# Replacements in an antibody Fv against a methionine-tRNA ligase domain

The target was the tRNA-binding domain of methionine-tRNA ligase from Burkholderia orbicola.

Target sequence: DFAKIDLRIAKIVACQAVEGSDKLLQLTLDVGEEKTRNVFSGIKSAYQPEQLVGKLTVMVANLAPRKMKFGLSEGMVLAASATDEKAEPGLYILEPHSGAKPGMRVK

Starting Fv, numbered sequentially along each chain: VH: EVQLVQSGAEVKKPGASVKVSCKASGYLSAYYDIHWVRQAPGQGLEWIGYINPEMDDDTYRRKFQGRVTMTADTSTSTVYMELSSLRSEDTAVYYCARTHVLFAEFNYWGQGTLVTVSS VL: DVQVTQSPSSLSASVGDRVTITCRSSQSVNPNLPGNDLSWYLHKPGKAPQLLIYEISNRKSGVPDRFSGSGSGTDFTLTISSLQPEDFATYYCQQTDGGTWTFGQGTKVEIK

This is the structural model for those sequences.
Amino acid sequence: DFAKIDLRIAKIVACQAVEGSDKLLQLTLDVGEEKTRNVFSGIKSAYQPEQLVGKLTVMVANLAPRKMKFGLSEGMVLAASATDEKAEPGLYILEPHSGAKPGMRVK
Amino acid sequence: EVQLVQSGAEVKKPGASVKVSCKASGYLSAYYDIHWVRQAPGQGLEWIGYINPEMDDDTYRRKFQGRVTMTADTSTSTVYMELSSLRSEDTAVYYCARTHVLFAEFNYWGQGTLVTVSS
Amino acid sequence: DVQVTQSPSSLSASVGDRVTITCRSSQSVNPNLPGNDLSWYLHKPGKAPQLLIYEISNRKSGVPDRFSGSGSGTDFTLTISSLQPEDFATYYCQQTDGGTWTFGQGTKVEIK
């Protein structure tokens, strides 16, 4: 059920590469809560950290925290990719139109 | 339709290692964890761990820490589980299974791989 | 480590009987949290395990309505309202918190 998934607008307030991983970026996300969240995302092949800091994106806010070897990941950033095996590979995070704010729920 | 196809049966001696493969019919993606579950003769199902290669995430039940390694070849959509320092009690059918990271159930299972450890 | 205990470990019943299997988890289950779940599986020799019930009470598509799940907190039940010959199998409950997955020890259901 879509209603059970808590999708939120989040602001990427910090972003850095993960030592020991060629796949992960470490994101510090403002989701409208008192504390920011630490989230690992497998988008390094598509993005450099400086491209992302300050941008808004969409994340799953009610995912069980994952205790990864790199630390605790407190959400998941949504990314689009091709559904057709023959399509060119690409990985794209989502950005809202202007006016959206951290913490807004996607319905 | 998702299919998980595993490698064939193995016979090994104590102290050896075994590497079982599990090929997914689609791309491996950050949204899916591939788990390994085994059943020894006369025993119940036992969860071993999971891998999500797109998230650089592999997690093992404590009992198997240090003896199990999970790896992947994303170009072939194949996940591997290697269990080392085999003992007779590691004789079991080994299954791979898939979950979506947002949900917890094992909807899709491989056909199982019998690993026999005997002298 | 989370402990998951099923009862009984085995039972014999006739076709048409109502069968009840219980499952107790040492860790509370809240299915409203993603990744937090209590599920039931059917396992027959030579076959892969088969999901029956997820999120405590939701029947997987294609599972007959004679199977139902219930419970909350740490105590859960699988019920087979009218046992059929094809229901001979071992049944497992499984708990997860999103980080580890724990199966009960199984309940073997034998048809008299």
């Amino acid at each position: 059920d879509f209603a059970k998934i808590d999708l939120r607008i989040a602001k990427i307030v910090a972003c850095q590469a993960v030592e020991g991983s060629d796949k992960l970026l470490q994101l510090t996300l403002d989701v409208g809560e008192e504390k920011t969240r630490n989230v690992f995302s497998g988008i390094k092949s598509a993005y450099q950290p400086e491209q992302l800091v300050g941008k808004l994106t969409v994340m799953v806010a009610n995912l069980a925290p994952r205790k990864m070897k790199f630390g605790l990941s407190e959400g998941m950033v949504l990314a689009a990719s091709a559904t057709d095996e023959k399509a060119e590979p690409g990985l794209y995070i989502l950005e809202p139109h202007s006016g959206a704010k951290p913490g807004m729920r996607v319905k | 339709e998702v299919q998980l196809v595993q490698s064939g049966a193995e016979v090994k001696k104590p102290g050896a290692s075994v590497k079982v493969s599990c090929k997914a019919s689609g791309y491996l993606s950050a949204y899916y964890d591939i788990h390994w579950v085994r059943q020894a003769p006369g025993q119940g199902l036992e969860w071993i761990g999971y891998i999500n290669p797109e998230m650089d995430d592999d997690t093992y039940r404590r009992k198997f820490q240090g003896r199990v390694t999970m790896t992947a070849d994303t170009s072939t959509s194949t996940v591997y589980m290697e269990l080392s320092s085999l003992r007779s009690e590691d004789t079991a059918v080994y299954y791979c299974a898939r979950t979506h990271v947002l949900f917890a159930e094992f909807n899709y299972w491989g056909q199982g791989t019998l690993v026999t450890v005997s002298s | 480590d989370v402990q998951v205990t099923q009862s009984p470990s085995s039972l014999s019943a006739s076709v048409g009987d109502r069968v009840t299997i219980t499952c107790r988890s040492s860790q509370s289950v809240n299915p409203n949290l993603p990744g937090n779940d209590l599920s039931w599986y059917l396992h027959k020799p030579g076959k892969a395990p088969q999901l029956l019930i997820y999120e405590i009470s939701n029947r997987k598509s294609g599972v007959p309505d004679r199977f139902s799940g219930s419970g909350s907190g740490t105590d859960f039940t699988l019920t087979i309202s009218s046992l059929q010959p094809e229901d001979f199998a071992t049944y497992y409950c499984q708990q997860t918190d999103g980080g580890t997955w724990t199966f009960g020890q199984g309940t073997k259901v034998e048809i008299k």

All structures and binding effects described here came from computational prediction, not laboratory measurement.

## Step 1: light-chain Leu33Glu, Asp97Val and Gly99Ser

None of the three original residues had a steady target contact. The variant's predicted grip was about as tight as before, so the starting design remained the template. Light-chain Ser99 only grazed target Pro65 and Lys67 and the other two made no steady contact, which probably left little to gain.

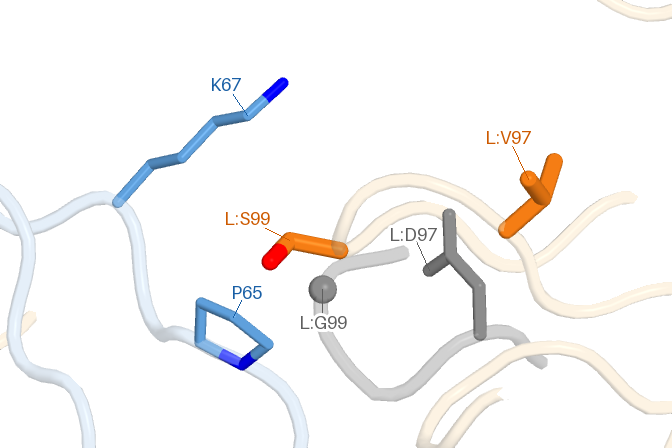
Light-chain Gly99Ser and Asp97Val with target Pro65 and Lys67, showing old side chains in gray, new ones in orange and target residues in blue. In every panel, a dashed line is a polar contact in that particular model; the description keeps to bonds found in a majority of the models.

## Step 2: heavy-chain Glu54Gly

Glu54, in CDR-H2, formed a salt bridge with target Lys23. After Glu54Gly, the predicted affinity was higher, and this variant became the template.

Gly54 merely brushed target Lys23 and Gly42. Heavy-chain Met55 gained packing against target Phe40, and heavy-chain Tyr27 shifted its packing from target Glu85 to Glu88 and Pro89. A salt bridge often barely repays the cost of stripping water from its charges, so this one may have been worth less than the adjusted packing.

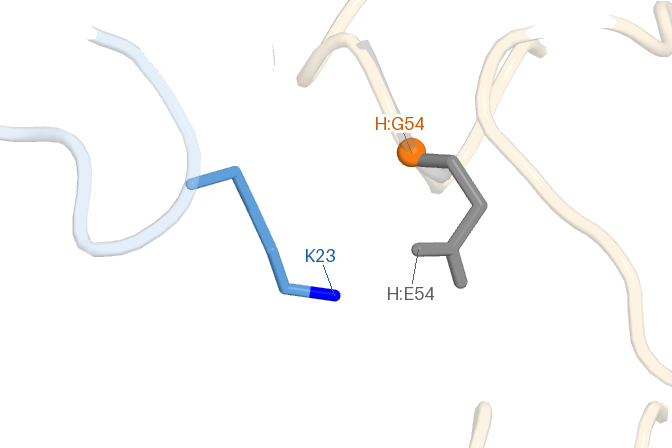
Heavy-chain Glu54Gly with target Lys23.

## Step 3: heavy-chain Met55Tyr and light-chain Pro31Asp

Heavy-chain Met55 nestled among target Leu24, Phe40, Ser41 and Met68, while light-chain Pro31 skimmed target Lys4. Applied to the template, the pair strongly disfavored predicted binding and was dropped.

Tyr55 kept target Ser41 and Met68 but lost Leu24 and Phe40, and Asp31 made a backbone hydrogen bond to target Lys4. A rigid ring may fit this largely hydrophobic patch less well than flexible methionine, though neither replacement was tried alone.

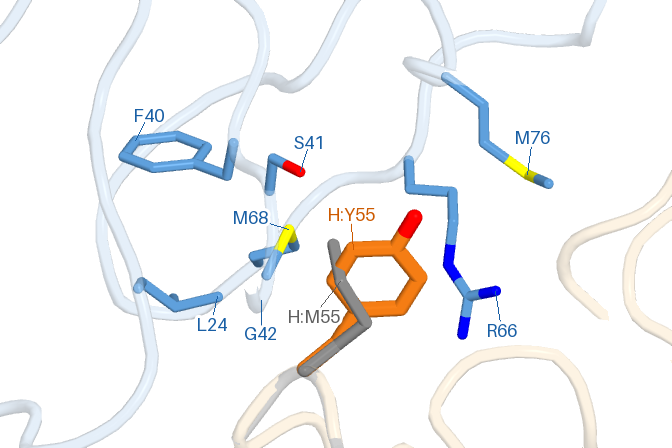
Heavy-chain Met55Tyr with target Leu24, Phe40, Ser41, Met68 and nearby residues.

## Step 4: heavy-chain Tyr50Gln and Asp56Leu, light-chain Pro34Asn

Heavy-chain Tyr50 lay against target Arg66, and heavy-chain Asp56 hydrogen-bonded to target Ser21 beside Asp22 and Lys23. Light-chain Pro34 rested on target Ile5 and Asn62. The variant's interface was predicted to bind far worse, and the template was kept. The complex could not be modelled reliably, so there were no trustworthy contacts to explain the loss.

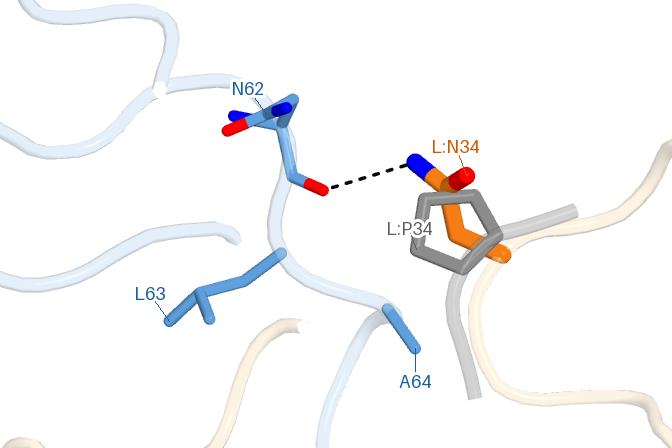
Light-chain Pro34Asn with target Asn62, Leu63 and Ala64, the old binder overlaid on the new pose.

## Step 5: heavy-chain Gly54Glu and Glu105Asp

Gly54 lightly touched target Lys23 and Gly42, and Glu105 in CDR-H3 had no stable partner on the target. The modelled grip was looser, so neither replacement was kept.

The salt bridge to target Lys23 returned, while heavy-chain Tyr27 left target Glu88 and Pro89 and heavy-chain Leu102 left target Met76. This partly resembled step 2 in reverse, but Asp105 could have contributed without touching the target.

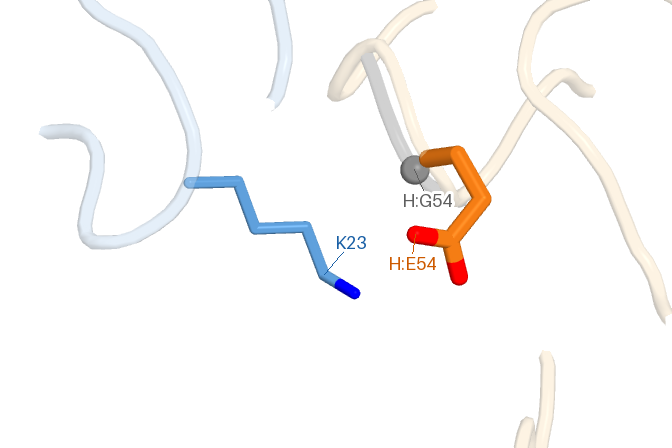
Heavy-chain Gly54Glu with target Lys23.

## Step 6: heavy-chain Asp33Glu and Thr99Val

Asp33, in CDR-H1, was salt-bridged to target Arg66, whereas Thr99 made no lasting contact. After both replacements, the computed affinity was about the same, and the template stood. Glu33 kept the bridge and Val99 stayed off the target, suggesting that either acid could serve Arg66.

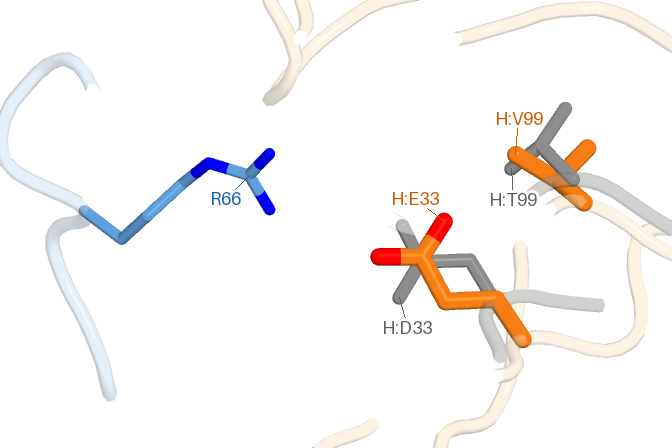
Heavy-chain Asp33Glu and Thr99Val with target Arg66.

## Step 7: light-chain Asn32Asp and Glu55Tyr

Asn32 grazed target Lys4, and Glu55 in CDR-L2 formed a salt bridge with it. On the template, the pair was predicted to be roughly binding-neutral and was not adopted.

Both new residues only brushed target Lys4, with Asp32 also skimming target Asn62. Either the bridge mattered little, or new heavy-chain hydrogen bonds to target Arg66 and Lys23 offset its loss.

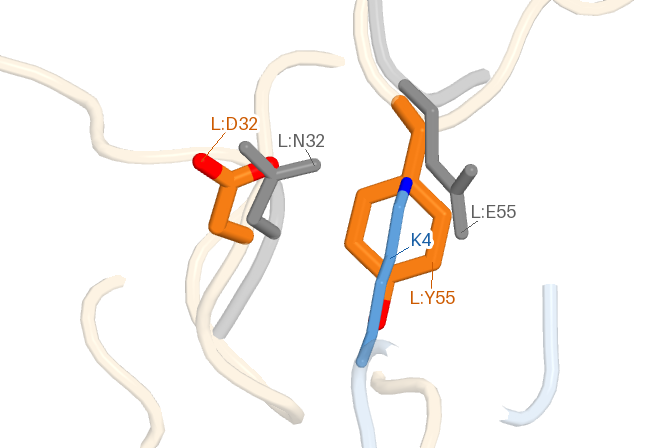
Light-chain Glu55Tyr and Asn32Asp with target Lys4.

## Step 8: heavy-chain Tyr32Asp and light-chain Pro34Ile

Heavy-chain Tyr32 had no steady contact, and light-chain Pro34, in CDR-L1, sat against target Ile5 and Asn62. This variant's interface was predicted to bind better, and both replacements entered the template.

Ile34 kept the proline's partners, added target Leu63, and formed backbone-to-backbone hydrogen bonds with target Asn62 and Ala64. Heavy-chain Asp32 stayed out of contact. Unlike proline, isoleucine has a backbone NH to donate, which plausibly helped the loop pair with the target's main chain, although this step did not separate the two replacements.

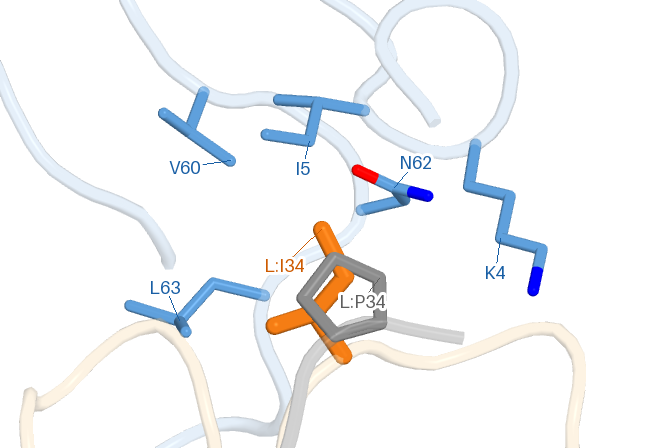
Light-chain Pro34Ile with target Lys4, Ile5, Val60, Asn62 and Leu63.

## Step 9: heavy-chain Asp32Tyr and light-chain Thr100Leu

Neither outgoing residue engaged the target steadily. The predicted grip was essentially no tighter or looser, and the template was unchanged. The incoming residues made no steady contact either. Since restoring heavy-chain Tyr32 had no apparent cost, light-chain Ile34 was the likelier source of the step 8 gain, unless Leu100 masked a loss.

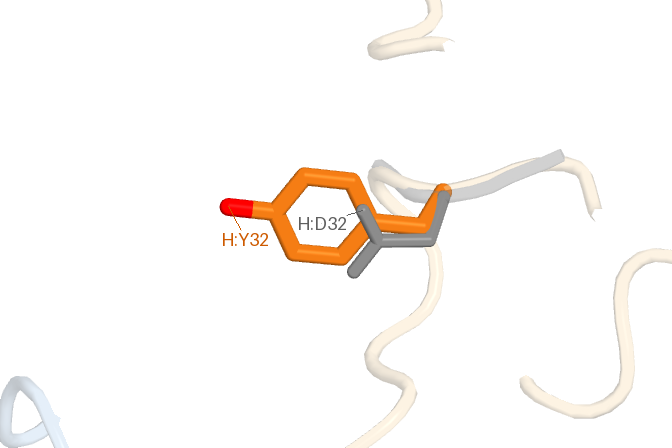
Heavy-chain Asp32Tyr, with no target residue near enough to draw.

## Step 10: light-chain Leu38Ile and Lys60Ala

Leu38 in CDR-L1 and Lys60 in CDR-L2 both lacked stable target contacts. Afterward, the expected affinity was much the same, and the pair was set aside. Ile38 and Ala60 also lay off the interface, which probably explained the indifference.

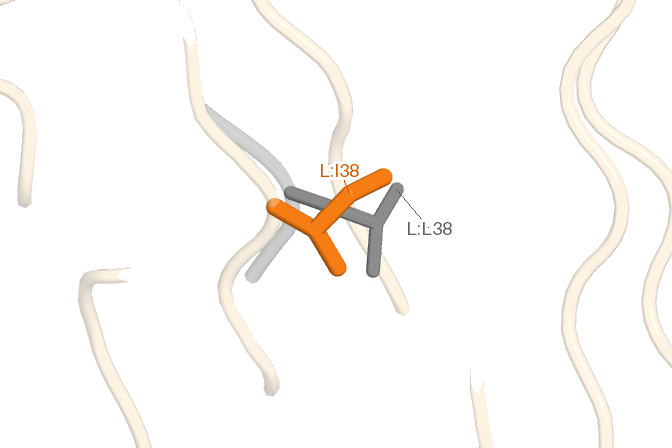
Light-chain Leu38Ile, with no target residue in drawing range.

## Step 11: heavy-chain Gly54Gln and Ala104Arg, light-chain Gly98Ser

Heavy-chain Gly54 skimmed target Lys23 and Gly42, heavy-chain Ala104 had no steady contact, and the light-chain Gly98 backbone hydrogen-bonded to target Arg66. Applied to the template, the trio was about neutral for predicted binding and was not kept.

Gln54 hydrogen-bonded to target Lys23, while Ser98 lost the bond to target Arg66. Arg104 leaned on target Leu63 but brought its positive charge near that same arginine. Gains and losses may have cancelled.

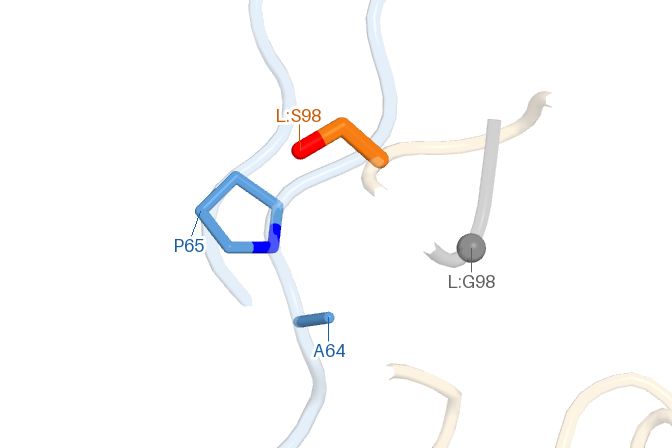
Light-chain Gly98Ser with target Ala64 and Pro65.

## Step 12: heavy-chain Gly54Gln and Val101Ile

Gly54 had only its glancing contacts, while Val101 in CDR-H3 packed against target Leu63, Arg66 and Met76. The modelled interface bound about as well as before, so the template stayed. Gln54 again bonded to target Lys23, and Ile101 held target Arg66 and Met76 but lost Leu63. The larger side chain apparently brought no better fit.

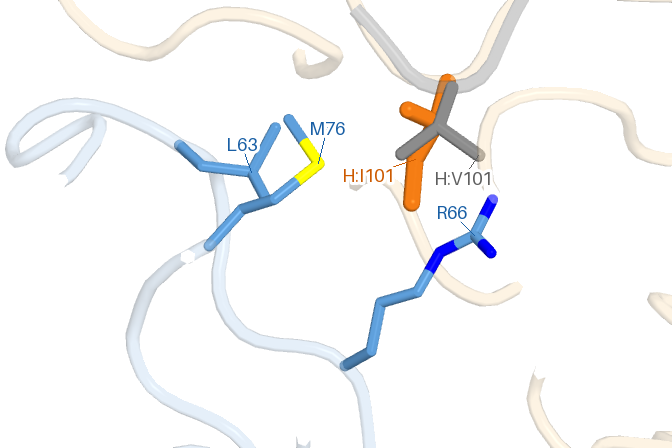
Heavy-chain Val101Ile with target Leu63, Arg66 and Met76.

## Step 13: heavy-chain Asp33Glu and Gly54Glu

Asp33 paired with target Arg66, and Gly54 brushed target Lys23 and Gly42. The variant's computed grip was about the same, and it was not carried forward.

Glu33 kept its bridge, and Glu54 regained one to target Lys23 while approaching the like charge of target Glu88. The Lys23 bridge again brought no evident benefit, but any penalty for glutamate at position 54 seemed to depend on the surrounding sequence.

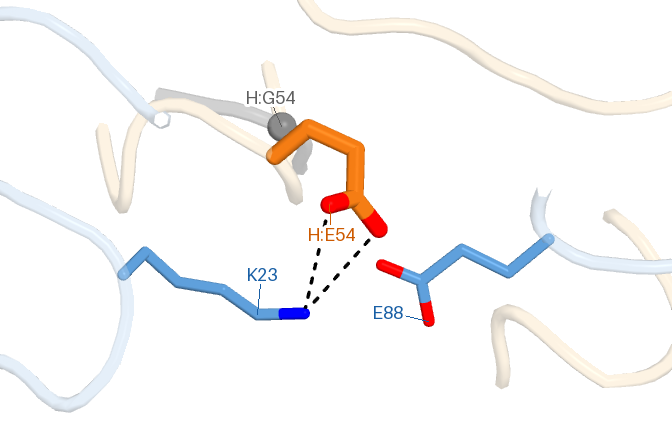
Heavy-chain Gly54Glu with target Lys23 and Glu88.

## Step 14: light-chain Leu33Glu, Lys60Tyr and Asp97Val

Leu33 rested on target Ala64, Asp97 grazed target Ala64 and Pro65, and Lys60 had no steady contact. After these replacements, the predicted affinity was higher, and all three joined the template.

Glu33 still lay on target Ala64, while Tyr60 and Val97 made no lasting contact. Heavy-chain Phe103 gained packing on target Ile5, but the contacts did not clearly explain the improvement. Two of these replacements had appeared in neutral step 1, so the different third replacement or the newer template may have mattered.

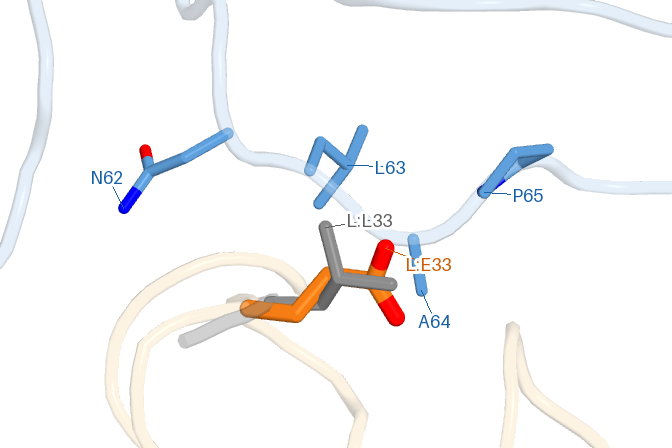
Light-chain Leu33Glu with target Asn62, Leu63, Ala64 and Pro65.

## Step 15: light-chain Glu33Leu

Glu33 sat against target Ala64. Applied alone, the reversal was binding-neutral in the prediction, so the template kept glutamate. Leu33 touched target Asn62 as well as Ala64. The charge thus seemed dispensable, pointing to light-chain Tyr60, Val97 or both for the preceding gain.

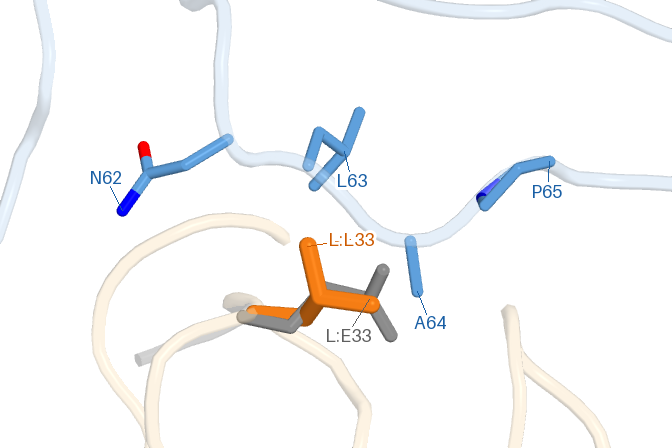
Light-chain Glu33Leu with target Asn62, Leu63, Ala64 and Pro65.

## Step 16: heavy-chain Val101Ile, light-chain Glu33Ile and Gly35Asn

Heavy-chain Val101 contacted target Leu63 and Met76. Light-chain Glu33 rested on target Ala64, which light-chain Gly35 just reached. The resulting interface was predicted to bind worse, and the template was retained.

Ile101 traded target Leu63 for Arg66. Ile33 and Asn35 both pressed on target Leu63, and Asn35 hydrogen-bonded to the target Ala64 backbone. Meanwhile, light-chain Ile34 and heavy-chain Phe103 both lost target Ile5. Added bulk around Leu63 may have displaced more useful packing.

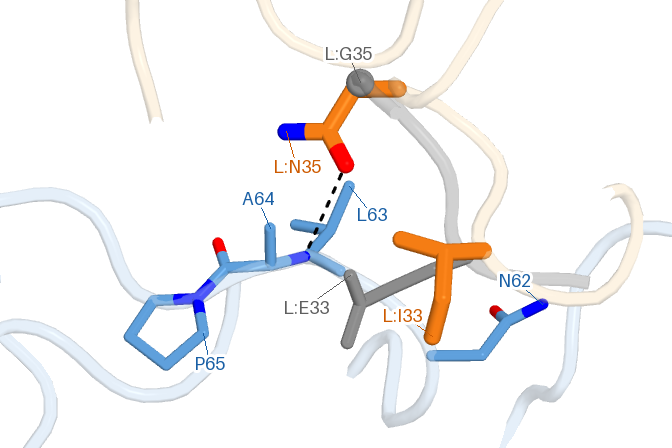
Light-chain Glu33Ile and Gly35Asn with target Asn62, Leu63, Ala64 and Pro65.

## Step 17: heavy-chain Leu28Thr and Met55Glu, light-chain Gly35Asn

Heavy-chain Leu28 had no stable contact, heavy-chain Met55 lay among target Leu24, Phe40, Ser41 and Met68, and light-chain Gly35 grazed target Ala64. The predicted grip was far looser, and the variant was discarded.

Glu55 lost all of methionine's packing and only hydrogen-bonded to the target Gly42 backbone. Asn35 engaged target Leu63 and Ala64, Thr28 stayed clear, and heavy-chain Asp33 lost its bridge to target Arg66. Putting a charge on a hydrophobic patch was a likely cause, though Asn35 had also featured in the previous loss.

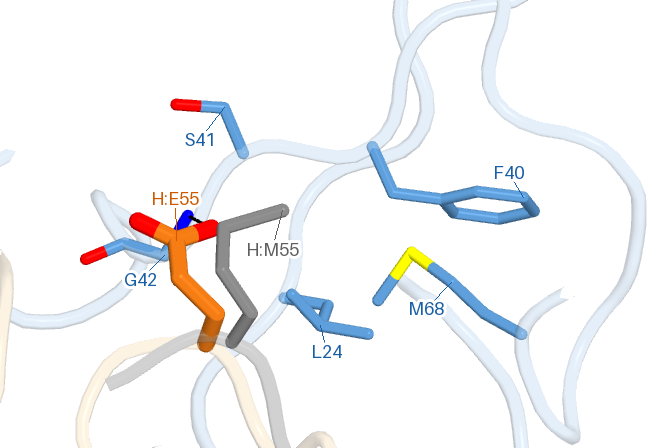
Heavy-chain Met55Glu with target Leu24, Phe40, Ser41, Gly42 and Met68.

## Step 18: heavy-chain Asp58Glu and light-chain Glu55Gln

Heavy-chain Asp58 formed a salt bridge with target Lys69, as did light-chain Glu55 with target Lys4. After the two replacements, the computed affinity was lower, and neither was kept.

Glu58 preserved its bridge, whereas Gln55 offered target Lys4 only a hydrogen bond. Losing that salt bridge had been tolerated in step 7, so the longer Glu58 may have mattered too, particularly as nearby heavy-chain Asp56 lost contact with target Leu24.

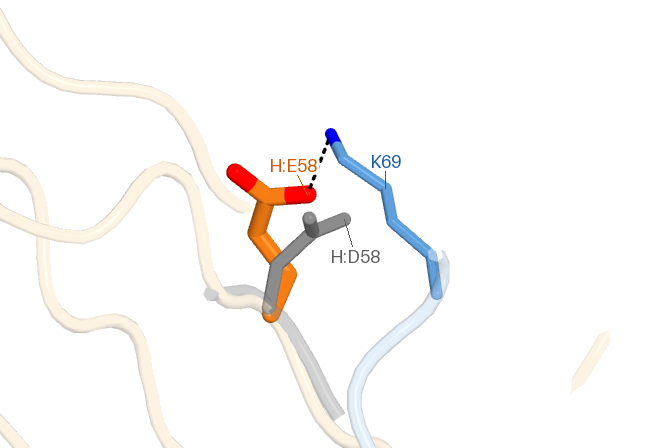
Heavy-chain Asp58Glu with target Lys69.

## The final design and what the target wants

The best design was the step 14 variant, carrying heavy-chain Tyr32Asp and Glu54Gly with light-chain Leu33Glu, Pro34Ile, Lys60Tyr and Asp97Val. It was predicted to bind far better than the starting Fv, with a confidently modelled interface.

Final sequence: VH: EVQLVQSGAEVKKPGASVKVSCKASGYLSAYDDIHWVRQAPGQGLEWIGYINPGMDDDTYRRKFQGRVTMTADTSTSTVYMELSSLRSEDTAVYYCARTHVLFAEFNYWGQGTLVTVSS VL: DVQVTQSPSSLSASVGDRVTITCRSSQSVNPNEIGNDLSWYLHKPGKAPQLLIYEISNRYSGVPDRFSGSGSGTDFTLTISSLQPEDFATYYCQQTVGGTWTFGQGTKVEIK

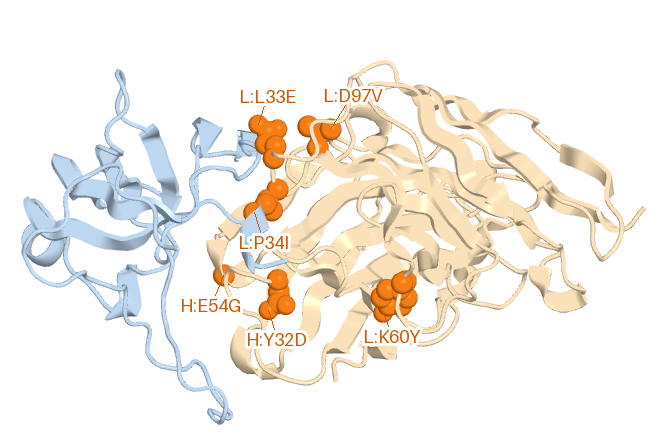
The whole final complex, with the target in pale blue, the binder in pale orange and side chains that differ from the start as orange spheres.

The predictions favored hydrophobic packing from both chains. Flexible heavy-chain Met55 covered target Leu24, Phe40 and Met68, while heavy-chain Tyr31, Val101 and Leu102 gathered around target Met76. Light-chain Ile34 combined nonpolar contacts to target Ile5 and Leu63 with backbone pairing to Asn62 and Ala64, and heavy-chain Phe103 joined it on Ile5.

The favored design also set acids against basic target residues: heavy-chain Asp33 against Arg66, heavy-chain Asp56 and Asp58 against Lys69, and light-chain Glu55 against Lys4. Glutamate was tolerated at heavy-chain 33, and glycine was enough at heavy-chain 54, where reaching target Lys23 showed no predicted advantage.

The predictions argued against tyrosine or glutamate at heavy-chain 55, asparagine at light-chain 35, and the combination of heavy-chain Tyr50Gln and Asp56Leu with light-chain Pro34Asn. Each of those warnings came from variants with several replacements, so the blame on any single residue remained an inference.